Reading a minibinder interface on a SnoaL-like protein

The starting design is a helical minibinder of 66 residues that rests its first and third helices against a bacterial SnoaL-like domain-containing protein.

Target sequence: MTADRQELLRSLYAAFNARDIDTVVAAMSPDVDWPNGWQGGRVVGHEAVRRNWERQWAEIRPTVRPTAFSEREDGSLEVTVHQVVRDPSGALLDRTDVRHVYAFDGDLVGRMDVET

Starting design: GPLTPEELADIDRFVELVRKFYETGSLTDEERAFAIRVARAIMEELAPEVGRYLLILARAFLKSQQ

Folding the sequences together gives this model.
């Protein structure tokens, strides 16, 4: 179960880096709860996630690489992620490690939180 | 609390000016002063309310203007 979820998340990071939004949101519950990395707070649902990412990518382009996975007792999955953010022309804006915490709703991602 | 309509408008204008700067390499003195003022507000006053990527953009812009 955890290994299947790790493999899923690796594929989703690869899809995100390829800007394949359809593949990523297909792995999320219809009421997925996701952080709004632009204006703060949260967004809910596939359409809101898609719009939020499209808005962000007009201005900045994050690339995310998972480097470590850890399972919490409640079944959520922590991912250490190396994040590189560039502008659309490719200039480096930021490089850092962040922690993503995924909560699942059955086989689908139900919530993600960014921790630092 | 949520960003005010004025703060949201300032952020939108800031983002437009940063895009102009990255595309053309230049801002007028008035545009630069406004963009720096908003970027500082994002990093200082608005930081608890805005998302991580907007913070990254504001910090990178301020560094580019030093």
């Amino acid at each position: 179960m955890t290994a299947d979820r790790q493999e899923l998340l690796r594929s989703l990071y690869a899809a995100f880096n390829a800007r394949d939004i359809d593949t990523v949101v297909a792995a999320m519950s219809p009421d997925v709860d996701w952080p709004n990395g632009w204006q703060g707070g949260r967004v809910v649902g596939h359409e809101a996630v898609r719009r939020n990412w499209e808005r962000q990518w007009a201005e900045i382009r994050p690339t995310v690489r998972p480097t470590a996975f850890s399972e919490r007792e409640d079944g959520s999955l922590e991912v250490t992620v190396h994040q590189v953010v560039r502008d659309p022309s490719g200039a480096l804006l930021d490089r850092t490690d962040v922690r993503h915490v995924y909560a699942f709703d059955g086989d689908l991602v139900g919530r993600m939180d960014v921790e630092t | 609390g949520p960003l005010t309509p004025e703060e949201l408008a300032d952020i939108d204008r800031f983002v437009e000016l940063v895009r102009k700067f990255y595309e053309t390499g230049s801002l007028t003195d008035e545009e630069r002063a406004f963009a720096i003022r908003v970027a500082r507000a994002i990093m200082e006053e608005l930081a608890p309310e805005v998302g991580r990527y907007l913070l990254i953009l504001a910090r990178a812009f301020l560094k580019s203007q030093q």

The binder's Gly51, Arg52 and Tyr53 form backbone hydrogen bonds with the target loop that holds Gly37 and Trp38. Side chains of helix 3 cover the target's Trp38, Ile60, Val85 and Leu93, while Asp12 and Arg19 of helix 1 form salt bridges with the target's Arg55 and Glu59, respectively.

Every structure and binding outcome here comes from computation, not measurement. Each step alters the parent, meaning the best design so far.

Step 1. The binder's Gly51, in the loop before helix 3, bonds to the backbone of target Trp38, and Ala60 on that helix touches target Leu93. If G51A and A60L were the only differences from the parent, would binding remain the same?

Prediction: No, it would fall sharply. The variant cannot be placed reliably on the target. The loop may need glycine's flexibility, or leucine may be too bulky, but the two effects cannot be separated.

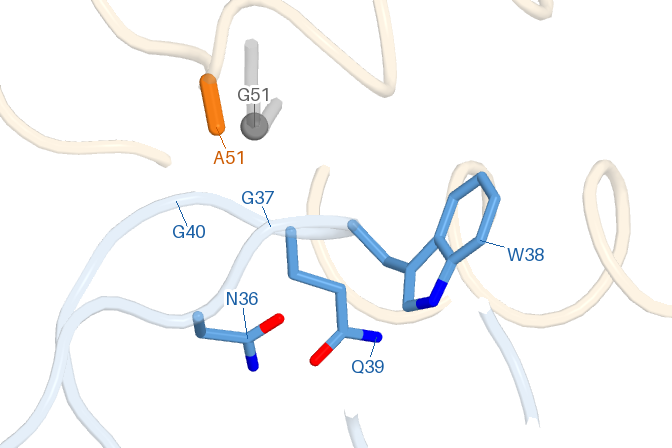
G51A beside target residues Asn36 to Gly40, with the old side chain gray, the new one orange and the target's residues blue. Only one of the repeated predictions is pictured each time, with dashes for its possible hydrogen bonds; the text counts only contacts that most of the models share.

Step 2. Leu57 on the binder's helix 3 lies against target Trp38 and Ile60. Suppose L57F were introduced. What would happen to binding?

Prediction: It would likely improve, and this variant becomes the parent. Phe57 keeps both contacts and also reaches target Glu59, although binder Arg52 loses touch with target Val114. The larger ring probably fills this mostly nonpolar patch more completely.

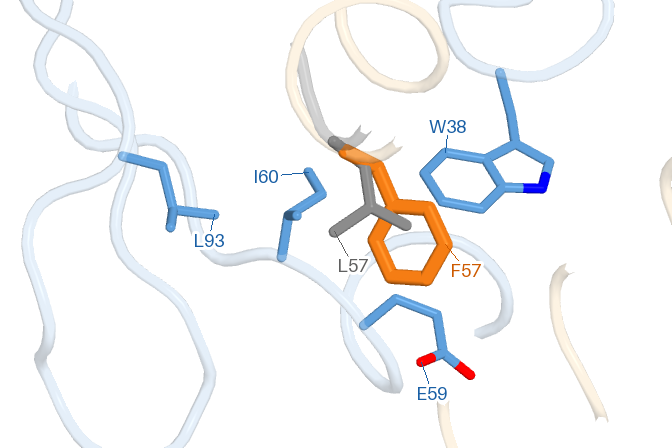
L57F with target Trp38, Glu59, Ile60 and Leu93.

Step 3. Arg52, at the start of the binder's helix 3, bonds to the backbone of target Gly37, while Phe57 meets target Trp38, Glu59 and Ile60. Would a variant with R52P and F57L bind better or worse than the parent?

Prediction: Worse. Pro52 touches Gly37 but has no amide hydrogen to donate, and Leu57 reaches only Trp38. Binder Ala60 gains contact with target Leu93, while binder Arg59 loses its salt bridge to target Asp94. Giving up the ring probably explains at least part of the decline.

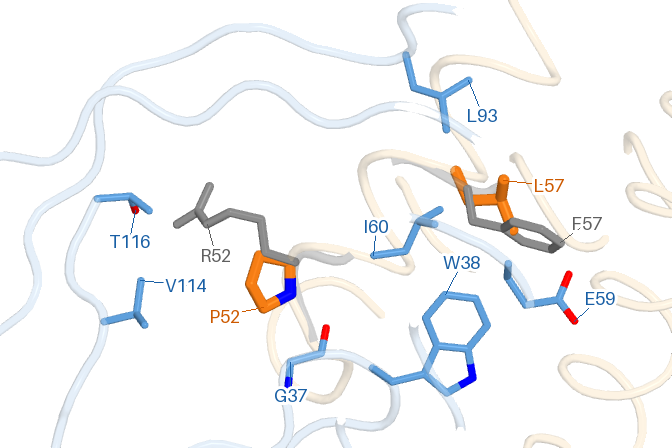
R52P and F57L near target Gly37, Trp38, Glu59 and Ile60.

Step 4. The parent's Phe57 still covers target Trp38, Glu59 and Ile60. Is complex formation favoured or disfavoured by F57H?

Prediction: Disfavoured. His57 holds Trp38 and Ile60 but misses Glu59. A smaller, more polar ring seems a poorer match for this surface.

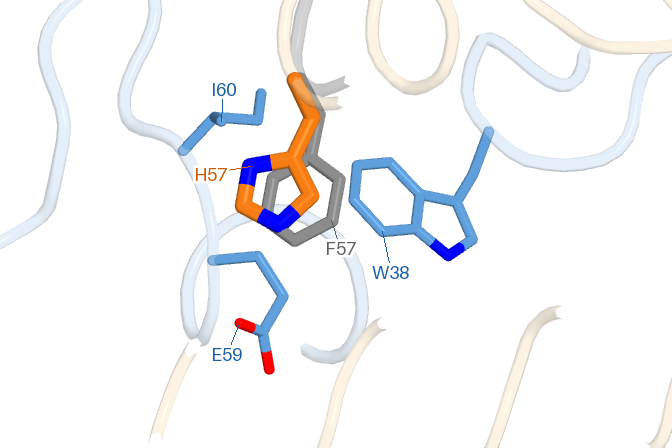
F57H with target Trp38, Glu59 and Ile60.

Step 5. R52I and F57L replace the binder's arginine bonded to target Gly37 and its ring over target Trp38, Glu59 and Ile60. Is this variant worse at binding than the parent?

Prediction: Yes, worse. Ile52 preserves the backbone bond and binder Ala60 picks up target Leu93, but Leu57 touches only Trp38. With that bond intact, thinner packing at position 57 is the likelier cause.

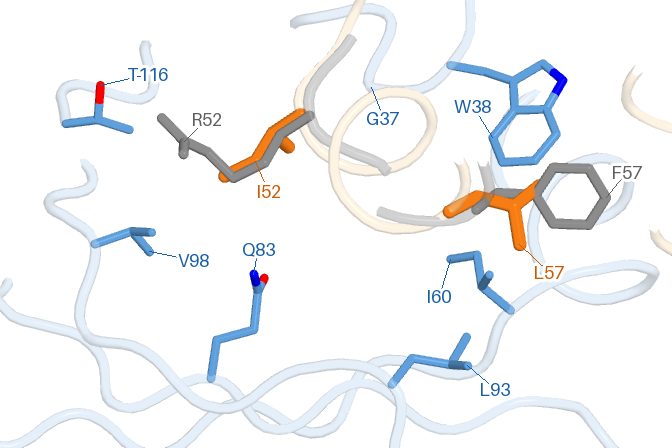
R52I and F57L near target Gly37, Trp38 and Ile60.

Step 6. Binder Arg52 again starts out bonded to target Gly37, with Phe57 on the target's Trp38 patch. If R52F and F57L were the only differences, would binding remain the same?

Prediction: Yes, about the same, so the parent stays. Phe52 keeps the backbone bond and lies against target Gly37 and Val114. Leu57 touches target Trp38 and Ile60, and binder Ala60 gains target Leu93. Since leucine alone is the weaker choice at 57, the new ring at 52 probably makes up the difference.

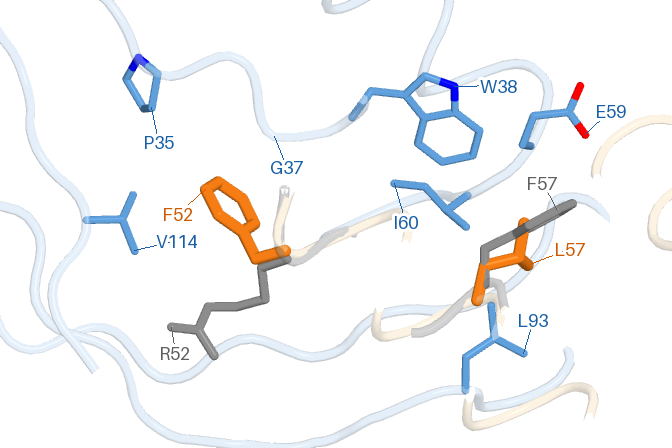
R52F and F57L near target Gly37, Trp38, Ile60 and Val114.

Step 7. Ala41 on the binder's helix 2 has no lasting contact with the target, and Arg52 has its backbone bond to target Gly37. Suppose A41R and R52P were introduced. What would happen to binding?

Prediction: It would likely improve, and both substitutions pass into the new parent. Arg41 makes no lasting contact either, and Pro52 rests on Gly37 without the hydrogen bond. These contacts do not explain the gain. Proline may steady the start of the helix, but neither substitution is tested alone, and the proline variant lacking Phe57 fares worse in step 3.

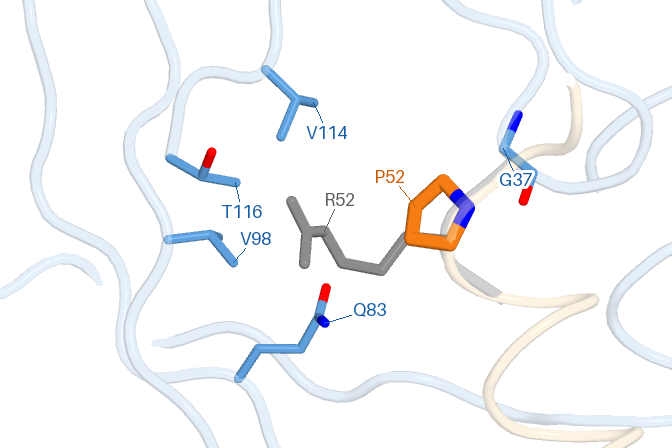
R52P near target Gly37, Gln83 and Val114.

Step 8. The binder's Arg19 on helix 1 and Arg59 on helix 3 form salt bridges with target Glu59 and Asp94, respectively. Would a variant with R19Y and R59V bind better or worse than the parent?

Prediction: Far worse. No dependable bound arrangement emerges. Removing two positive charges that face acidic residues is a plausible cause, though the share of each is unknown.

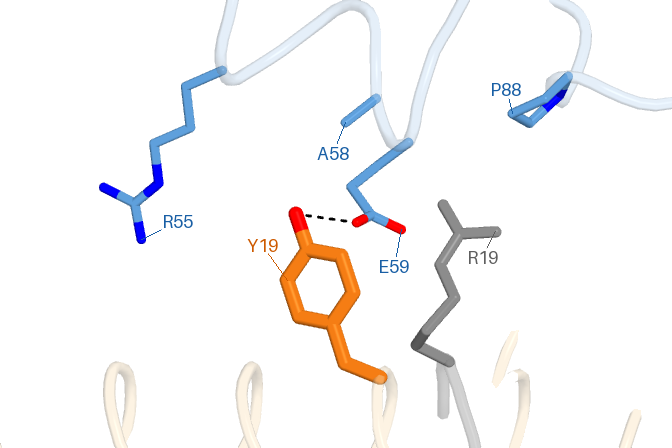
R19Y with target Arg55, Ala58, Glu59 and Pro88.

Step 9. Binder Gly51 bonds to the backbone of target Trp38. Binder Tyr53 nestles among target Gly37, Trp38, Gln56, Ile60, Pro62, Gln83 and Val85, with hydrogen bonds to Gln83 and the Gly37 backbone. Is complex formation favoured or disfavoured by G51N with Y53I?

Prediction: Strongly disfavoured. The binder's position becomes uncertain. Isoleucine lacks tyrosine's reach and hydroxyl, and asparagine may strain the loop, so either could be responsible.

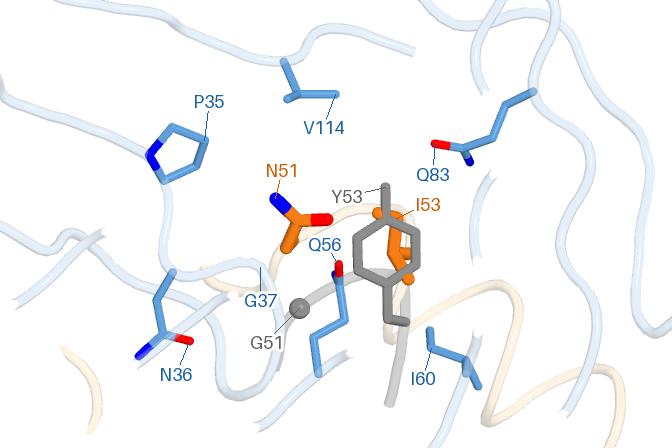
G51N and Y53I near target Gly37, Gln56, Ile60 and Gln83.

Step 10. Tyr22 on the binder's helix 1 touches target Asp87 in the starting design but has no stable partner in the parent. Is the Y22R variant worse at binding?

Prediction: No, it is better, and it becomes the parent. Arg22 forms a salt bridge with target Glu59 and lies against target Asp87 and Pro88, while binder Ala60 regains target Leu93. A long, positive side chain appears well suited to this acidic region.

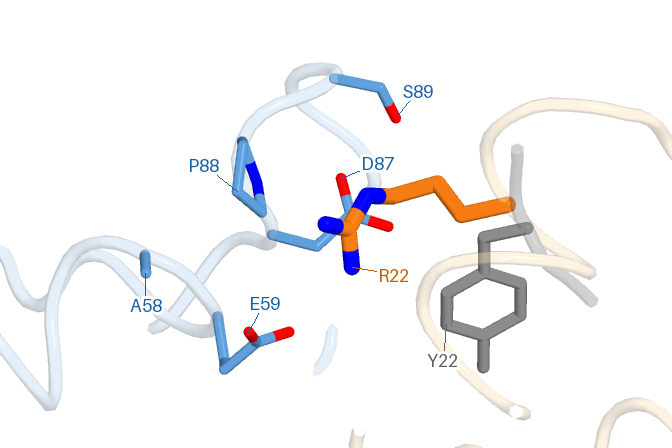
Y22R with target Glu59, Asp87, Pro88 and Ser89.

Step 11. Leu54 on the binder's helix 3 leans on target Trp38. If L54V were the only difference, would binding remain the same?

Prediction: No, it would drop greatly. Val54 still touches Trp38, so the contacts alone do not account for the loss. Valine is shorter and branches near the backbone, which may loosen the fit or destabilise the helix.

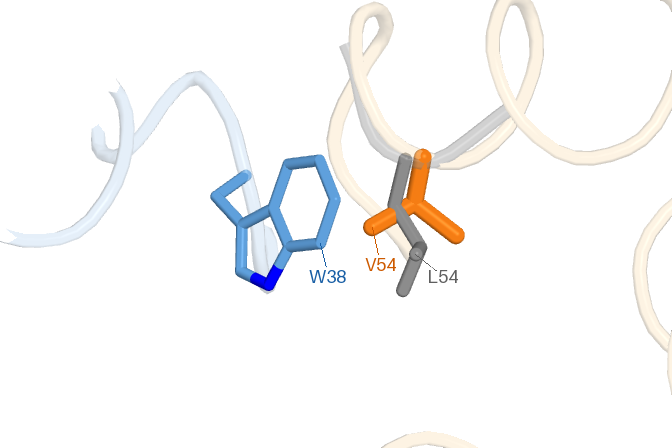
L54V beside target Trp38.

Step 12. The binder's Pro52 sits against target Gly37. Suppose P52I were introduced. What would happen to binding?

Prediction: Probably little change, and proline stays. Ile52 restores the backbone bond to Gly37. That bond and proline's rigidity may be worth about the same.

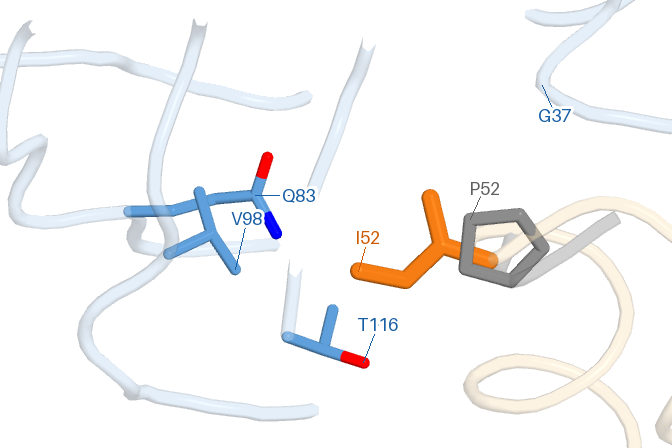
P52I near target Gly37, Gln83, Val98 and Thr116.

Step 13. Leu8 on the binder's helix 1 only grazes target Gln39. Would the L8Q variant bind better or worse than the parent?

Prediction: Neither, and it is not kept. Gln8 also just brushes Gln39, and binder Arg22 adds a contact with target Ser89. Position 8 seems too peripheral for this change in polarity to matter.

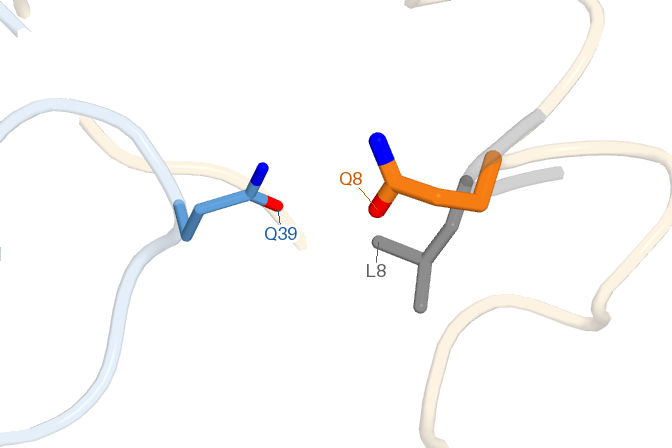
L8Q beside target Gln39.

Step 14. The binder's Val18 on helix 1 and Leu55 on helix 3 make no persistent contact with the target. Is complex formation favoured or disfavoured by V18A with L55R?

Prediction: Neither, so the parent is retained. The new side chains do not engage the target either, which probably explains the tolerance.

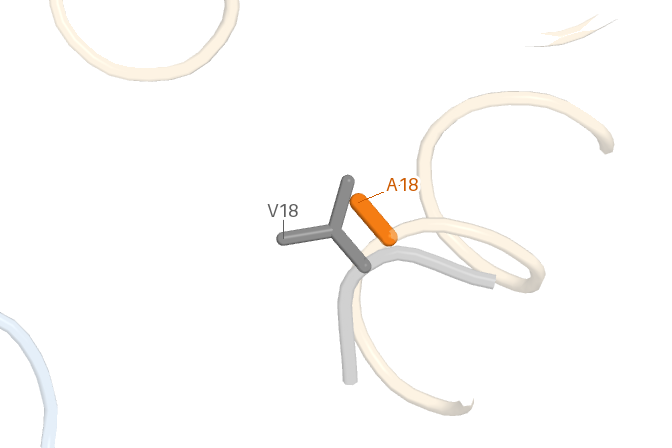
V18A, with no target residue close enough to be drawn.

Step 15. Binder Arg22 pairs with target Glu59 and touches target Asp87 and Pro88. Is the R22P variant worse at binding than the parent?

Prediction: Yes, much worse. Pro22 keeps none of these contacts, and binder Ala60 loses target Leu93. Tyrosine is tolerated here even without a stable contact, so proline probably also distorts helix 1.

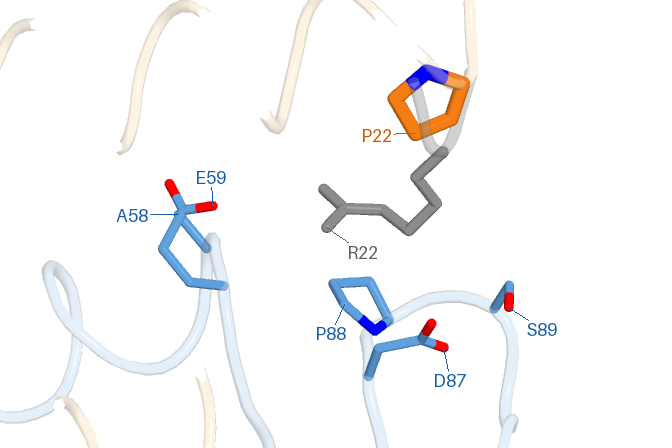
R22P with target Glu59, Asp87 and Pro88.

Step 16. Ala60, late in the binder's helix 3, meets target Leu93. If A60F were the only difference, would binding remain the same?

Prediction: No, it would decrease. Phe60 touches Leu93 and gains no new partner. The space likely suits a small residue, which would also fit the result with leucine in step 1.

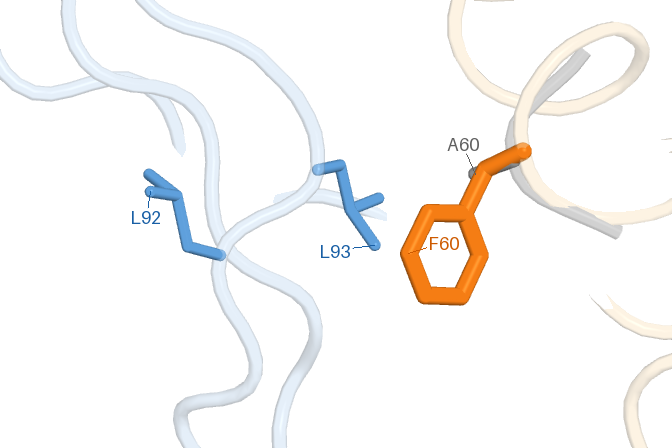
A60F with target Leu92 and Leu93.

Step 17. Binder Tyr53 spans the target surface from Gly37 to Gln83 and Val85, and neighbouring Leu54 rests on target Trp38. Suppose Y53P and L54M were introduced. What would happen to binding?

Prediction: It would probably weaken severely. Pro53 touches only target Gly37, Trp38 and Gln56 and makes neither of tyrosine's hydrogen bonds, while Met54 stays on Trp38. Binder Gly51 and Pro52 lose their hold on the target loop, though binder Leu3 and Leu8 settle against target Gln39. Losing tyrosine looks like the main cause, but methionine's effect is not isolated.

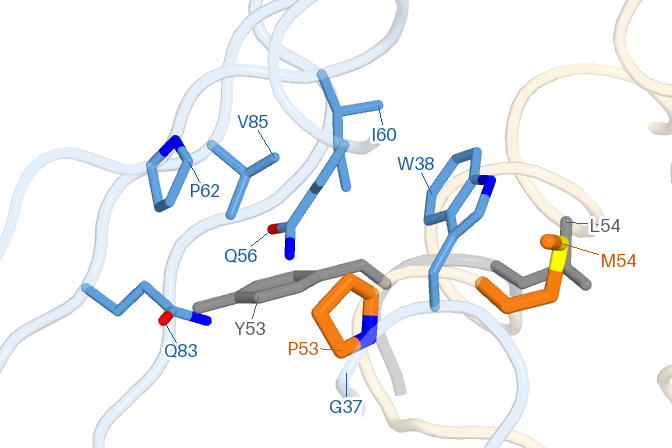
Y53P and L54M near target Gly37, Trp38, Gln56, Gln83 and Val85.

The best design overall comes from step 10. It carries Y22R, A41R, R52P and L57F, has a confidently modelled interface, and is predicted to bind far better than the starting design.

Final design: GPLTPEELADIDRFVELVRKFRETGSLTDEERAFAIRVARRIMEELAPEVGPYLLIFARAFLKSQQ

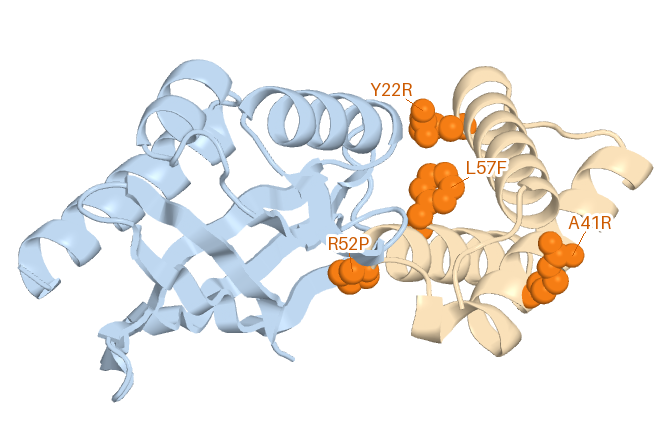
The final complex, with the target pale blue, the binder pale orange and the side chains changed by Y22R, A41R, R52P and L57F as orange spheres.

Against this target, the predictions favour close nonpolar packing around its Trp38 and Ile60. On the binder, that means leucine rather than valine at 54, and phenylalanine rather than leucine or histidine at 57. Binder Gly51 and Tyr53 appear to anchor the target loop, although they are only changed alongside other residues. Binder Ile56 and a small residue at 60 cover target Leu93, while position 52 accepts proline or isoleucine about equally.

The predictions also favour complementary charges on helix 1, with arginines at 19 and 22 facing target Glu59, and the untested Asp12 facing target Arg55. They argue against proline at 22, bulk at 60, disturbing the anchor at 51 and 53, and removing the binder's Arg19 and Arg59 together.